# Substitutions in a nanobody against a HAD domain-containing protein

The target is a HAD domain-containing protein from Betaproteobacteria.

Target sequence: MAIINARDLVLFTDFDGVLHPADEPALDSAGRLLANERLFAWLPILVGILERYPEVRIVVSSDWRRLLDDENLRQVLGPLGSRFAGIVETWGASRADEILAEVRRRKLTHWLAVDDHPSVLAASRLDTRFIPCPPDAGLSAPAVQAMLRKRLTEILEAVIRSSDNYPKADNSV

Starting nanobody, numbered sequentially along the chain: QVQLVESGGGLVQVGGSLRLSCVVSGSVYGLLIIGWYRQAPGKRREMVADIDLFGNTNYAGSVKGRFTISRDNAKKTSYLQMNNVKPEDTGVYYCRLVYAGTYWGQGTQVTVSS

Structure prediction before any mutation:
């Protein structure tokens, strides 16, 4: 499990329906990935959004985590591979349940999830840390981009305020 | 920017062997599907072999049993081992990467002589 600093934010990141349309990944009868230039076509959008937020770490929640090892996951994340902090290792009845279980396992205070799964949409009605994506538009949707930026800003400001409210150790200032 | 640079082409005698290399560089590190195409004079570019991120390979029927594709993720490199080459293997060999788009190398010439 990768080290996540107290000021870091974990972004649980789905692939299908987030970084490319949900229906684009396909395998042939021999289990080979079919060539499709649309796969990861929306990754540059996430790269651009996160450029301002060096404290964001990525934990992969995608079903691709069951098919790829950590090095290959890091590679498919491209420029975001340096942010890779592991995978959702927990099991649950739904995608949202798996994410919440991982939050508890890692004892995360600061997190968001981008995901097209119906359970994430349902969870987002009660918990704004879940950011649902339309499966055919994912991060290309302006509303998803705006919401992600808004939540990142809100959490970063809360982290700063929390740090400012605790005095530093007497022997360090 | 992603760049694909092929090397290892040249002149080879019928029945001989040659190893092509494709090195991927730039800001995109995803090697979802990397492979080799070739184009003989007067013909369309045709698939030769590819390998996906799971290690699964696909070969044109004309090269099965003679050519082997591999990848080295640490070096961001694909290799095409060409054995028992035939005159019909003559052409320009292009590396192709599929990851958030499609990228091509500039090609390397392979000429099979008797």
């Amino acid at each position: 499990m990768a080290i996540i600093n107290a000021r870091d934010l974990v972004l649980f990141t789905d692939f299908d329906g987030v970084l490319h349309p949900a229906d684009e990944p396909a395998l042939d009868s021999a289990g080979r990935l079919l060539a499709n230039e649309r796969l990861f076509a929306w990754l540059p959008i996430l790269v651009g959004i996160l450029e301002r937020y060096p404290e964001v770490r990525i934990v992969v929640s995608s079903d691709w985590r069951r098919l790829l090892d950590d090095e290959n996951l890091r590679q498919v994340l491209g420029p975001l591979g340096s942010r890779f902090a592991g995978i959702v290792e927990t099991w649950g009845a739904s995608r949202a349940d798996e994410i919440l279980a991982e939050v508890r396992r890692r004892k995360l205070t600061h997190w968001l999830a981008v995901d097209d799964h119906p359970s994430v949409l349902a969870a987002s009605r009660l918990d704004t840390r879940f950011i649902p994506c339309p499966p055919d538009a994912g991060l290309s949707a302006p509303a998803v981009q705006a919401m992600l930026r808004k939540r990142l800003t809100e959490i970063l400001e809360a982290v700063i305020r929390s740090s400012d409210n605790y005095p530093k150790a007497d022997n360090s200032v | 920017q992603v760049q694909l640079v092929e090397s290892g082409g040249g002149l080879v005698q019928v029945g001989g062997s040659l190893r092509l290399s494709c090195v991927v560089s730039g800001s995109v590190y995803g090697l979802l599907i990397i492979g080799w195409y070739r184009q003989a004079p007067g013909k369309r570019r045709e698939m030769v072999a590819d390998i996906d991120l799971f290690g699964n390979t696909n070969y044109a029927g004309s090269v099965k049993g003679r050519f082997t594709i591999s990848r080295d993720n640490a070096k961001k490199t694909s290799y095409l081992q060409m054995n028992n080459v035939k005159p019909e293997d003559t052409g320009v060999y292009y590396c192709r990467l599929v990851y958030a788009g499609t990228y091509w190398g500039q090609g390397t010439q392979v000429t099979v002589s008797s």

All structures and outcomes here are computed predictions, with no measured affinities behind them.

## Step 1: Gly30 to Ile, Thr102 to Val

The binder's Gly30, in CDR1, makes a backbone hydrogen bond with target Gln75, while Thr102, in CDR3, grazes target Glu37. Does substituting Ile and Val give a better binder than the starting design?

Prediction: Yes, it is the better binder, and both substitutions are carried forward.

Ile30 rests against target Gln75 and Val76 in place of the hydrogen bond, and Val102 meets Glu37 more fully. The binder's Arg96 also gains a salt bridge to Glu37. Added nonpolar contact probably helps, though neither substitution can be credited alone.

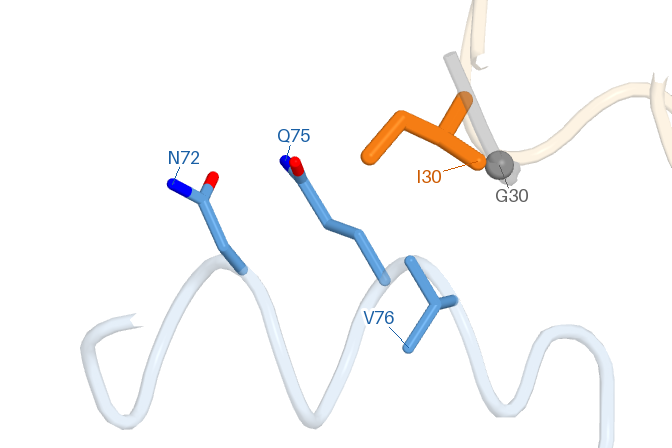
Gly30 to Ile beside target Asn72, Gln75 and Val76, with the old side chain in gray, the new one in orange and target residues in blue. Here and below, any dashes link polar atoms that lie close in one sampled model; the description keeps to bonds found in a majority of the models.

## Step 2: Ile33 to Leu, Tyr99 to Lys

The binder's Ile33 (CDR1) touches target Leu33. Its Tyr99 (CDR3) lies against target Phe40 and Val76 and hydrogen-bonds to the backbone of Val76 and Gly78. Are these gain-of-affinity substitutions?

Prediction: No, they sharply reduce the expected affinity.

No reliable pose emerges. Lysine puts a charge where a ring covered hydrophobic surface, a plausible cost, but Leu33 may contribute too.

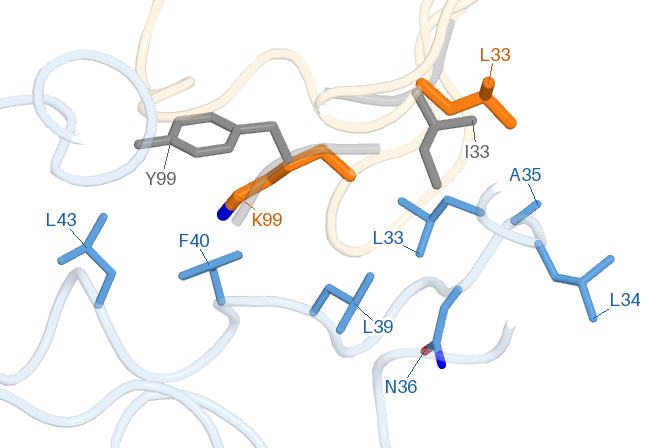
Tyr99 to Lys and Ile33 to Leu, with target Leu33, Leu39, Phe40 and Leu43.

## Step 3: Tyr29 to Phe, Ala100 to Phe

The binder's Tyr29 (CDR1) contacts target Gly78 and Pro79. Ala100 (CDR3) touches target Phe40 and shares a backbone hydrogen bond with Leu39. Is the effect on affinity positive, negative or null?

Prediction: Strongly negative.

Phe29 keeps only Gly78. Phe100 reaches target Phe40, Leu43 and Pro44 but loses the hydrogen bond, and the binder's Ile30 leaves Gln75 and Val76. The bulky ring may push CDR3 off a closer fit.

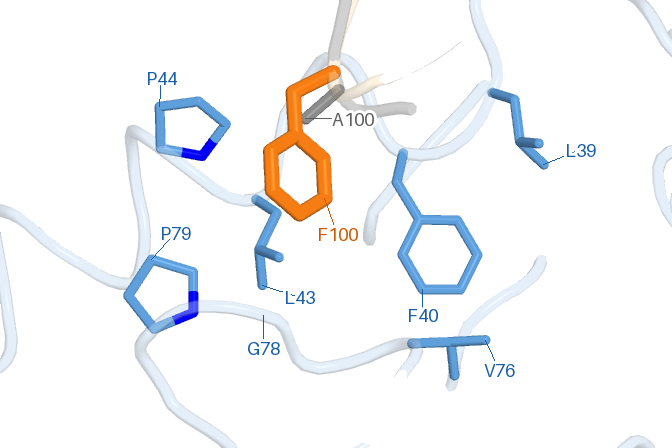
Ala100 to Phe near target Leu39, Phe40, Leu43 and Pro44.

## Step 4: Ile30 to Phe, Leu32 to Asp

In the binder's CDR1, Ile30 touches target Gln75 and Val76, and Leu32 nestles among target Leu33, Leu39 and Phe40. True or false: these substitutions boost affinity.

Prediction: False; modelled affinity falls steeply.

The variant has no dependable placement. Burying a carboxylate among three hydrophobic side chains is likely costly, and Phe30 could add crowding.

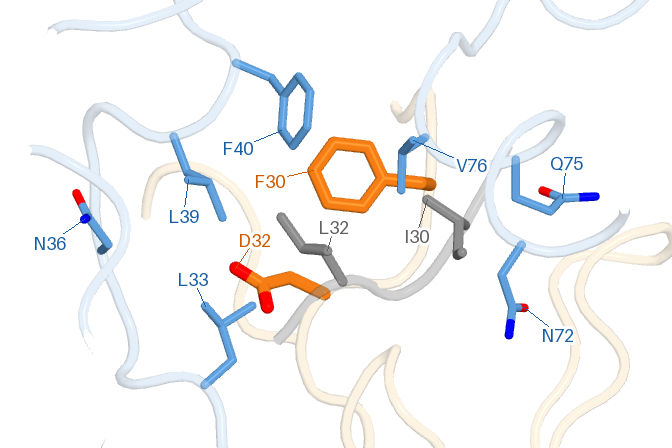
Ile30 to Phe and Leu32 to Asp, with target Leu33, Leu39, Phe40, Gln75 and Val76.

## Step 5: Tyr99 to Phe, Ala100 to Gly

The binder's Tyr99 contacts target Phe40 and Val76 and hydrogen-bonds to the backbone of Val76 and Gly78. Ala100 touches Phe40 and bonds to the Leu39 backbone. Does this variant improve on the best design so far?

Prediction: Yes, it is an improvement, and both substitutions are kept.

Phe99 gives up the hydrogen bonds and settles against target Leu43 and Pro44, while Gly100 retains the Leu39 bond. In CDR1, Tyr29 gains target Pro44, Ile30 gains Gly78 and Ile33 gains Leu34, though a few other contacts go. Together, the trimmed side chains seem to let both loops seat more favorably.

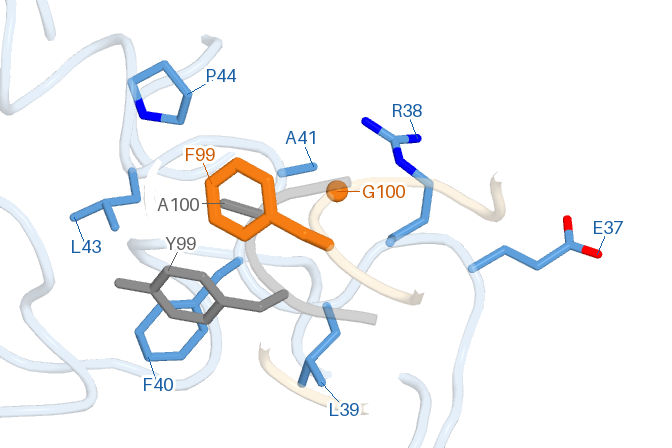
Tyr99 to Phe and Ala100 to Gly, with target Leu39, Phe40, Leu43 and Pro44.

## Step 6: Asp52 to Phe, Gly100 to Ala

The binder's Asp52 (CDR2) touches target Leu33 and hydrogen-bonds to its backbone. Gly100 bonds to the backbone of target Leu39. Is binding better afterward, or not?

Prediction: Not better; it comes out much worse.

No convincing complex forms in the model. Earlier designs accommodate Ala100, so suspicion falls on Phe52, whose ring cannot replace aspartate's hydrogen bond.

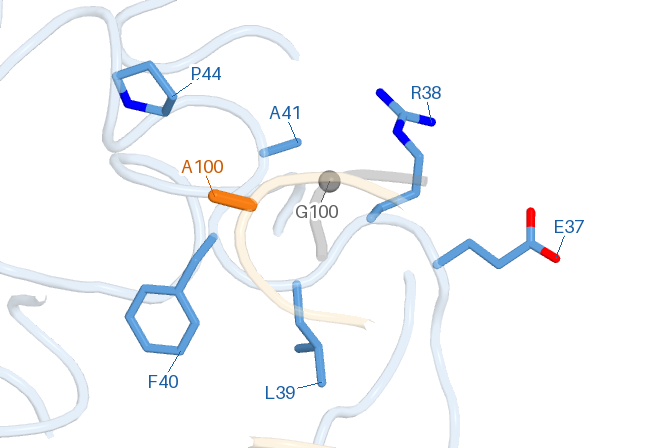
Gly100 to Ala near target Glu37, Leu39, Phe40 and Ala41.

## Step 7: Leu53 to Ile, Phe99 to Tyr

The binder's Leu53 (CDR2) rests on target Gln75 and Val76, and Phe99 on target Leu43 and Pro44. Is this version a better binder than the best design so far?

Prediction: No, it is a far poorer binder.

Ile53 moves to target Leu68 and Asn72. Tyr99 regains its earlier contacts and hydrogen bonds, while CDR1 loses its new contacts with Pro44, Gly78 and Leu34. The hydroxyl may pull the binder back toward its previous seating, although Ile53 could share responsibility.

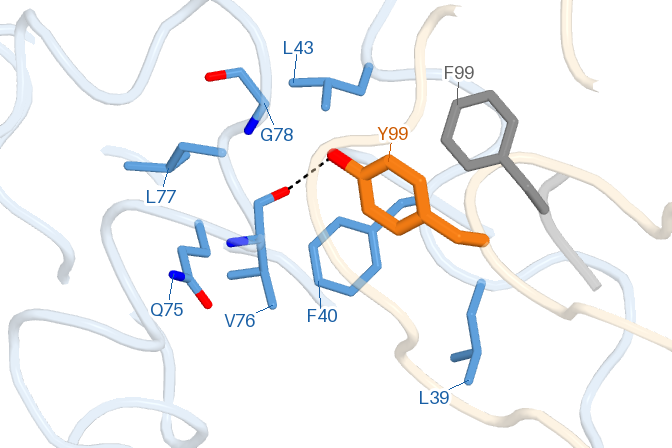
Phe99 to Tyr near target Phe40, Leu43, Val76 and Gly78.

## Step 8: Asp52 to Phe, Leu53 to Ile

The binder's Asp52 bonds to the backbone of target Leu33, and Leu53 touches target Gln75 and Val76. Does this pair bring a gain in affinity?

Prediction: No, computed affinity drops greatly.

Phe52 touches target Leu33 without the hydrogen bond, and Ile53 keeps only Gln75. The binder's Ile33 loses target Leu33 and Leu34, suggesting that the ring disturbs neighboring packing. A salt bridge gained between binder Arg96 and target Glu37 does not rescue the design.

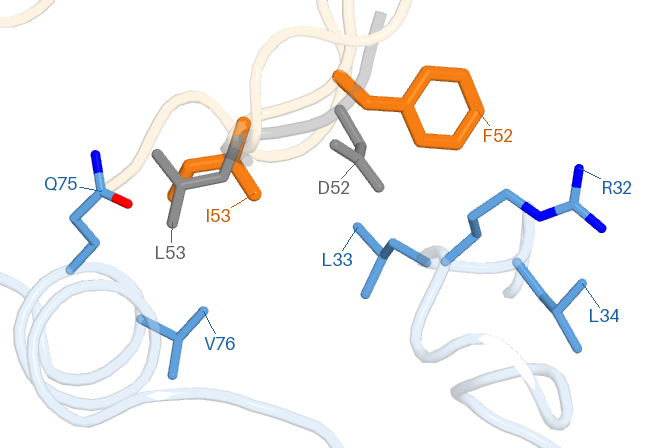
Leu53 to Ile and Asp52 to Phe, with target Leu33, Leu34, Gln75 and Val76.

## Step 9: Asp52 to Phe, Phe99 to Tyr

The binder's Asp52 holds the backbone of target Leu33, while Phe99 covers target Leu43 and Pro44. Is the effect of substituting both positive, negative or null?

Prediction: Negative, by a wide margin.

The pose shifts. Phe52 lacks the hydrogen bond, Tyr99 returns to target Phe40, Val76 and Gly78, and CDR1 loses the same contacts as in step 7. No single substitution is common to steps 7, 8 and 9, so probably at least two of the three are harmful.

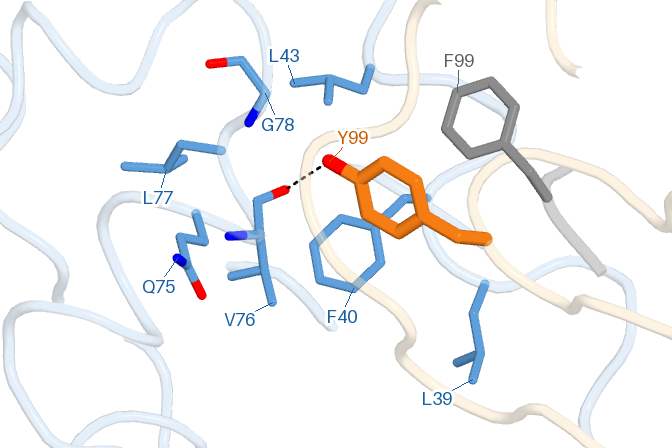
Phe99 to Tyr with target Leu39, Phe40, Val76 and Gly78.

## Step 10: Ile33 to Pro, Leu53 to Thr

The binder's Ile33 spans target Leu33, Leu34 and Ala35, and Leu53 contacts target Gln75 and Val76. True or false: these substitutions raise affinity.

Prediction: False; expected affinity goes far down.

The binder finds no trustworthy pose. Proline may distort the backbone at the end of CDR1, and threonine offers less hydrophobic surface than leucine.

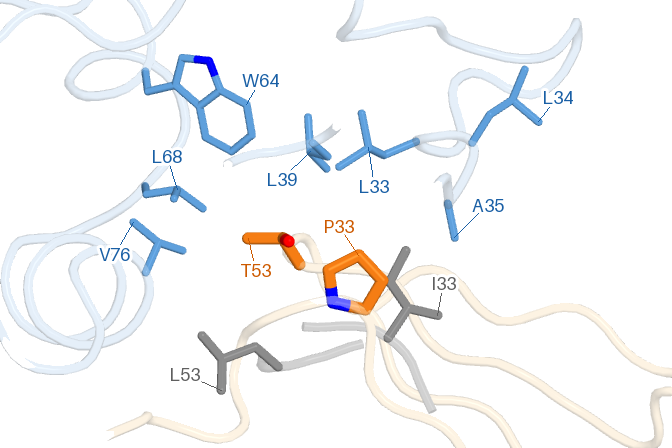
Ile33 to Pro and Leu53 to Thr, with target Leu33, Leu34, Ala35 and Val76.

## Step 11: Phe54 to Ile, Asn56 to Ser

In the binder's CDR2, Phe54 touches target Leu33, Leu68, Asn72 and Val76, and Asn56 lies against target Arg32. Is this variant an improvement on the best design so far?

Prediction: No, it is a large step backward.

Its placement is too uncertain to read contacts from. Both side chains shrink, and isoleucine may be unable to span the patch that the ring covers.

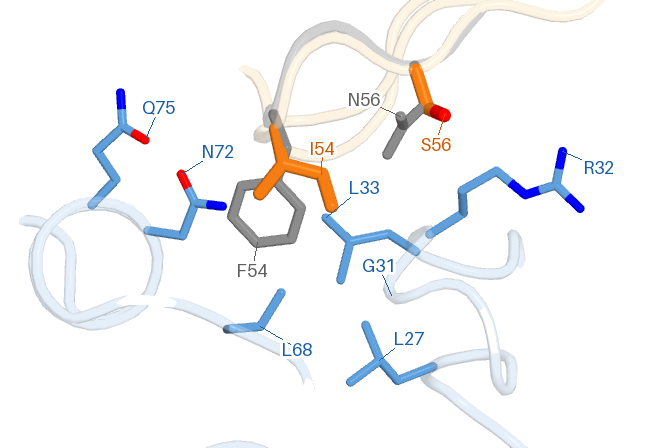
Phe54 to Ile and Asn56 to Ser, laid onto the earlier design's pose, with target Arg32, Leu33, Leu68 and Asn72.

## Step 12: Phe54 to Trp, Gly100 to Arg

The binder's Phe54 sits between target Leu33, Leu68, Asn72 and Val76, and Gly100 bonds to the Leu39 backbone. Is binding better after these substitutions?

Prediction: No, it is much worse.

Again the pose is unresolved. Tryptophan may overfill its patch, and arginine brings length and charge to a close backbone approach. Either could account for the loss.

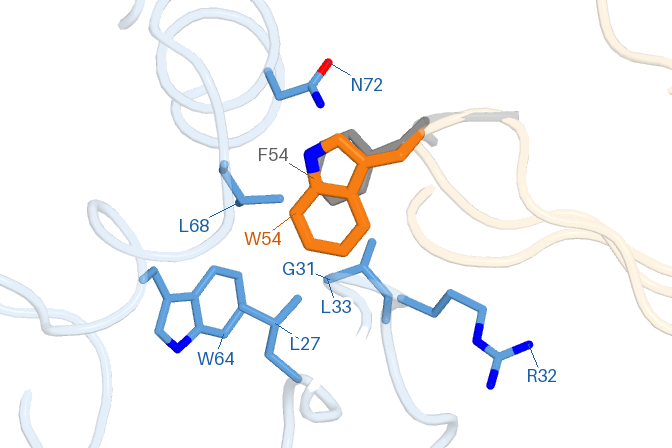
Phe54 to Trp, laid onto the earlier design's pose, with target Leu33, Trp64, Leu68 and Asn72.

## Step 13: Tyr29 to Ile, Asp52 to Trp

The binder's Tyr29 lies on target Pro44, Val47 and Pro79, and Asp52 bonds to the backbone of target Leu33. Does this version bind better than the best design so far?

Prediction: No, it binds far more poorly.

No credible pose results. Like phenylalanine, tryptophan at 52 likely trades a small hydrogen-bond acceptor for unwelcome bulk. The part played by Ile29 is unclear.

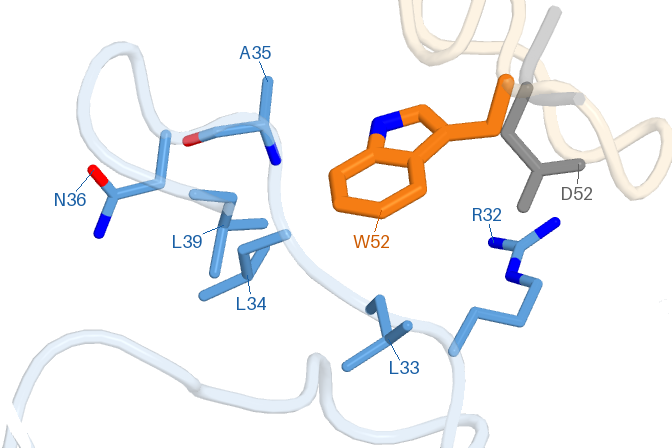
Asp52 to Trp near target Arg32, Leu33, Leu34 and Ala35.

## Step 14: Tyr29 to Leu, Gly100 to Ala

The binder's Tyr29 contacts target Pro44, Val47 and Pro79, while Gly100 pairs with the Leu39 backbone. Are these gain-of-affinity substitutions?

Prediction: No, modelled affinity is about unchanged, and the step 5 design stays.

Leu29 only brushes Pro79. Ala100 keeps the hydrogen bond and adds target Ala41, and Phe99 gains Phe40. These gains may offset the lost ring, or Tyr29 may matter little. Alanine's fit here strengthens the case against Phe52 in step 6.

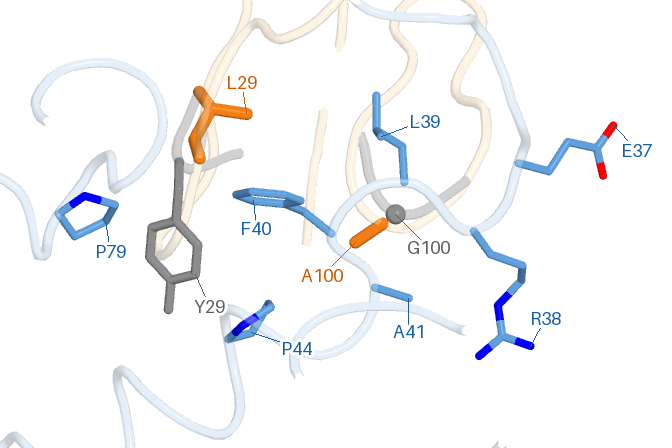
Gly100 to Ala and Tyr29 to Leu, with target Leu39, Phe40, Ala41, Pro44 and Pro79.

## Step 15: Ile30 to Leu, Ile33 to Gln

The binder's Ile30 touches target Leu43, Val76 and Gly78, and its Ile33 covers target Leu33, Leu34 and Ala35. Is the effect on affinity positive, negative or null?

Prediction: Strongly negative.

Leu30 loses Leu43, and polar Gln33 makes only glancing contact with target Leu33. Thinner hydrophobic packing at both sites is the likely cause, despite a salt bridge gained between binder Arg96 and target Glu37.

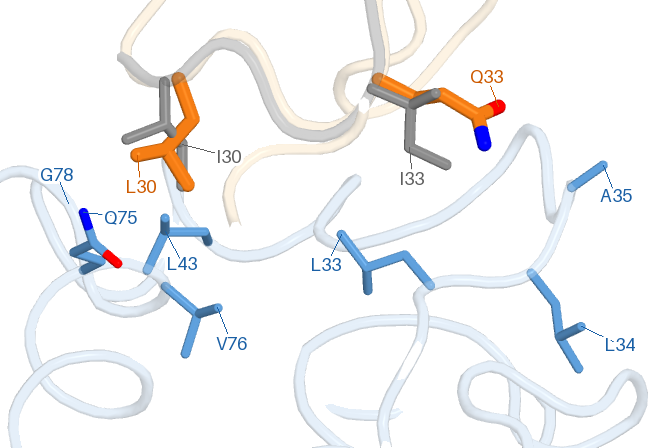
Ile30 to Leu and Ile33 to Gln, with target Leu33, Leu34, Ala35, Leu43 and Val76.

## The resulting design

The best design overall comes from step 5 and carries Gly30 to Ile, Tyr99 to Phe, Ala100 to Gly and Thr102 to Val. It is predicted to bind far better than the start, though its modelled interface is only moderately certain.

Final sequence: QVQLVESGGGLVQVGGSLRLSCVVSGSVYILLIIGWYRQAPGKRREMVADIDLFGNTNYAGSVKGRFTISRDNAKKTSYLQMNNVKPEDTGVYYCRLVFGGVYWGQGTQVTVSS

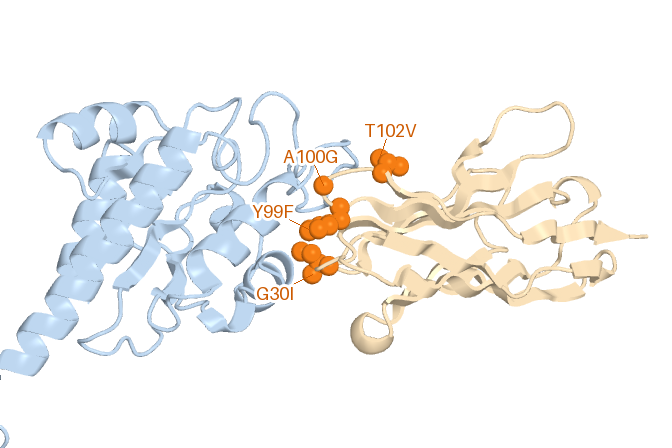
The whole final complex, with the target in pale blue, the binder in pale orange and side chains that differ from the start as orange spheres.

## What this target wants

The predictions favor closely fitted hydrophobic side chains. In the binder's CDR1, Ile30 meets target Leu43 and Val76, Leu32 meets Leu39 and Phe40, and Ile33 covers Leu33 to Ala35. In CDR2, Leu53 and Phe54 cover the patch around target Val76 and Leu68. In CDR3, Phe99 lies on target Leu43 and Pro44, and Val102 on Glu37.

They also favor keeping hydrogen bonds to the target's loop backbone: from binder Asp52 to Leu33, from Gly101 to Glu37, and from a small residue at 100, Gly or Ala, to Leu39. Binder position 29 appears more forgiving, accepting leucine alongside Ala100.

The predictions disfavor aromatic rings at binder position 52, bulk at 100, charge at 32 or 99, and polar replacements at 33 or 53. Even conservative swaps at 30, 33, 53 and 99 appear in much poorer variants, so shape seems to matter as well as hydrophobicity. Because substitutions come in pairs throughout, each of these preferences remains an inference.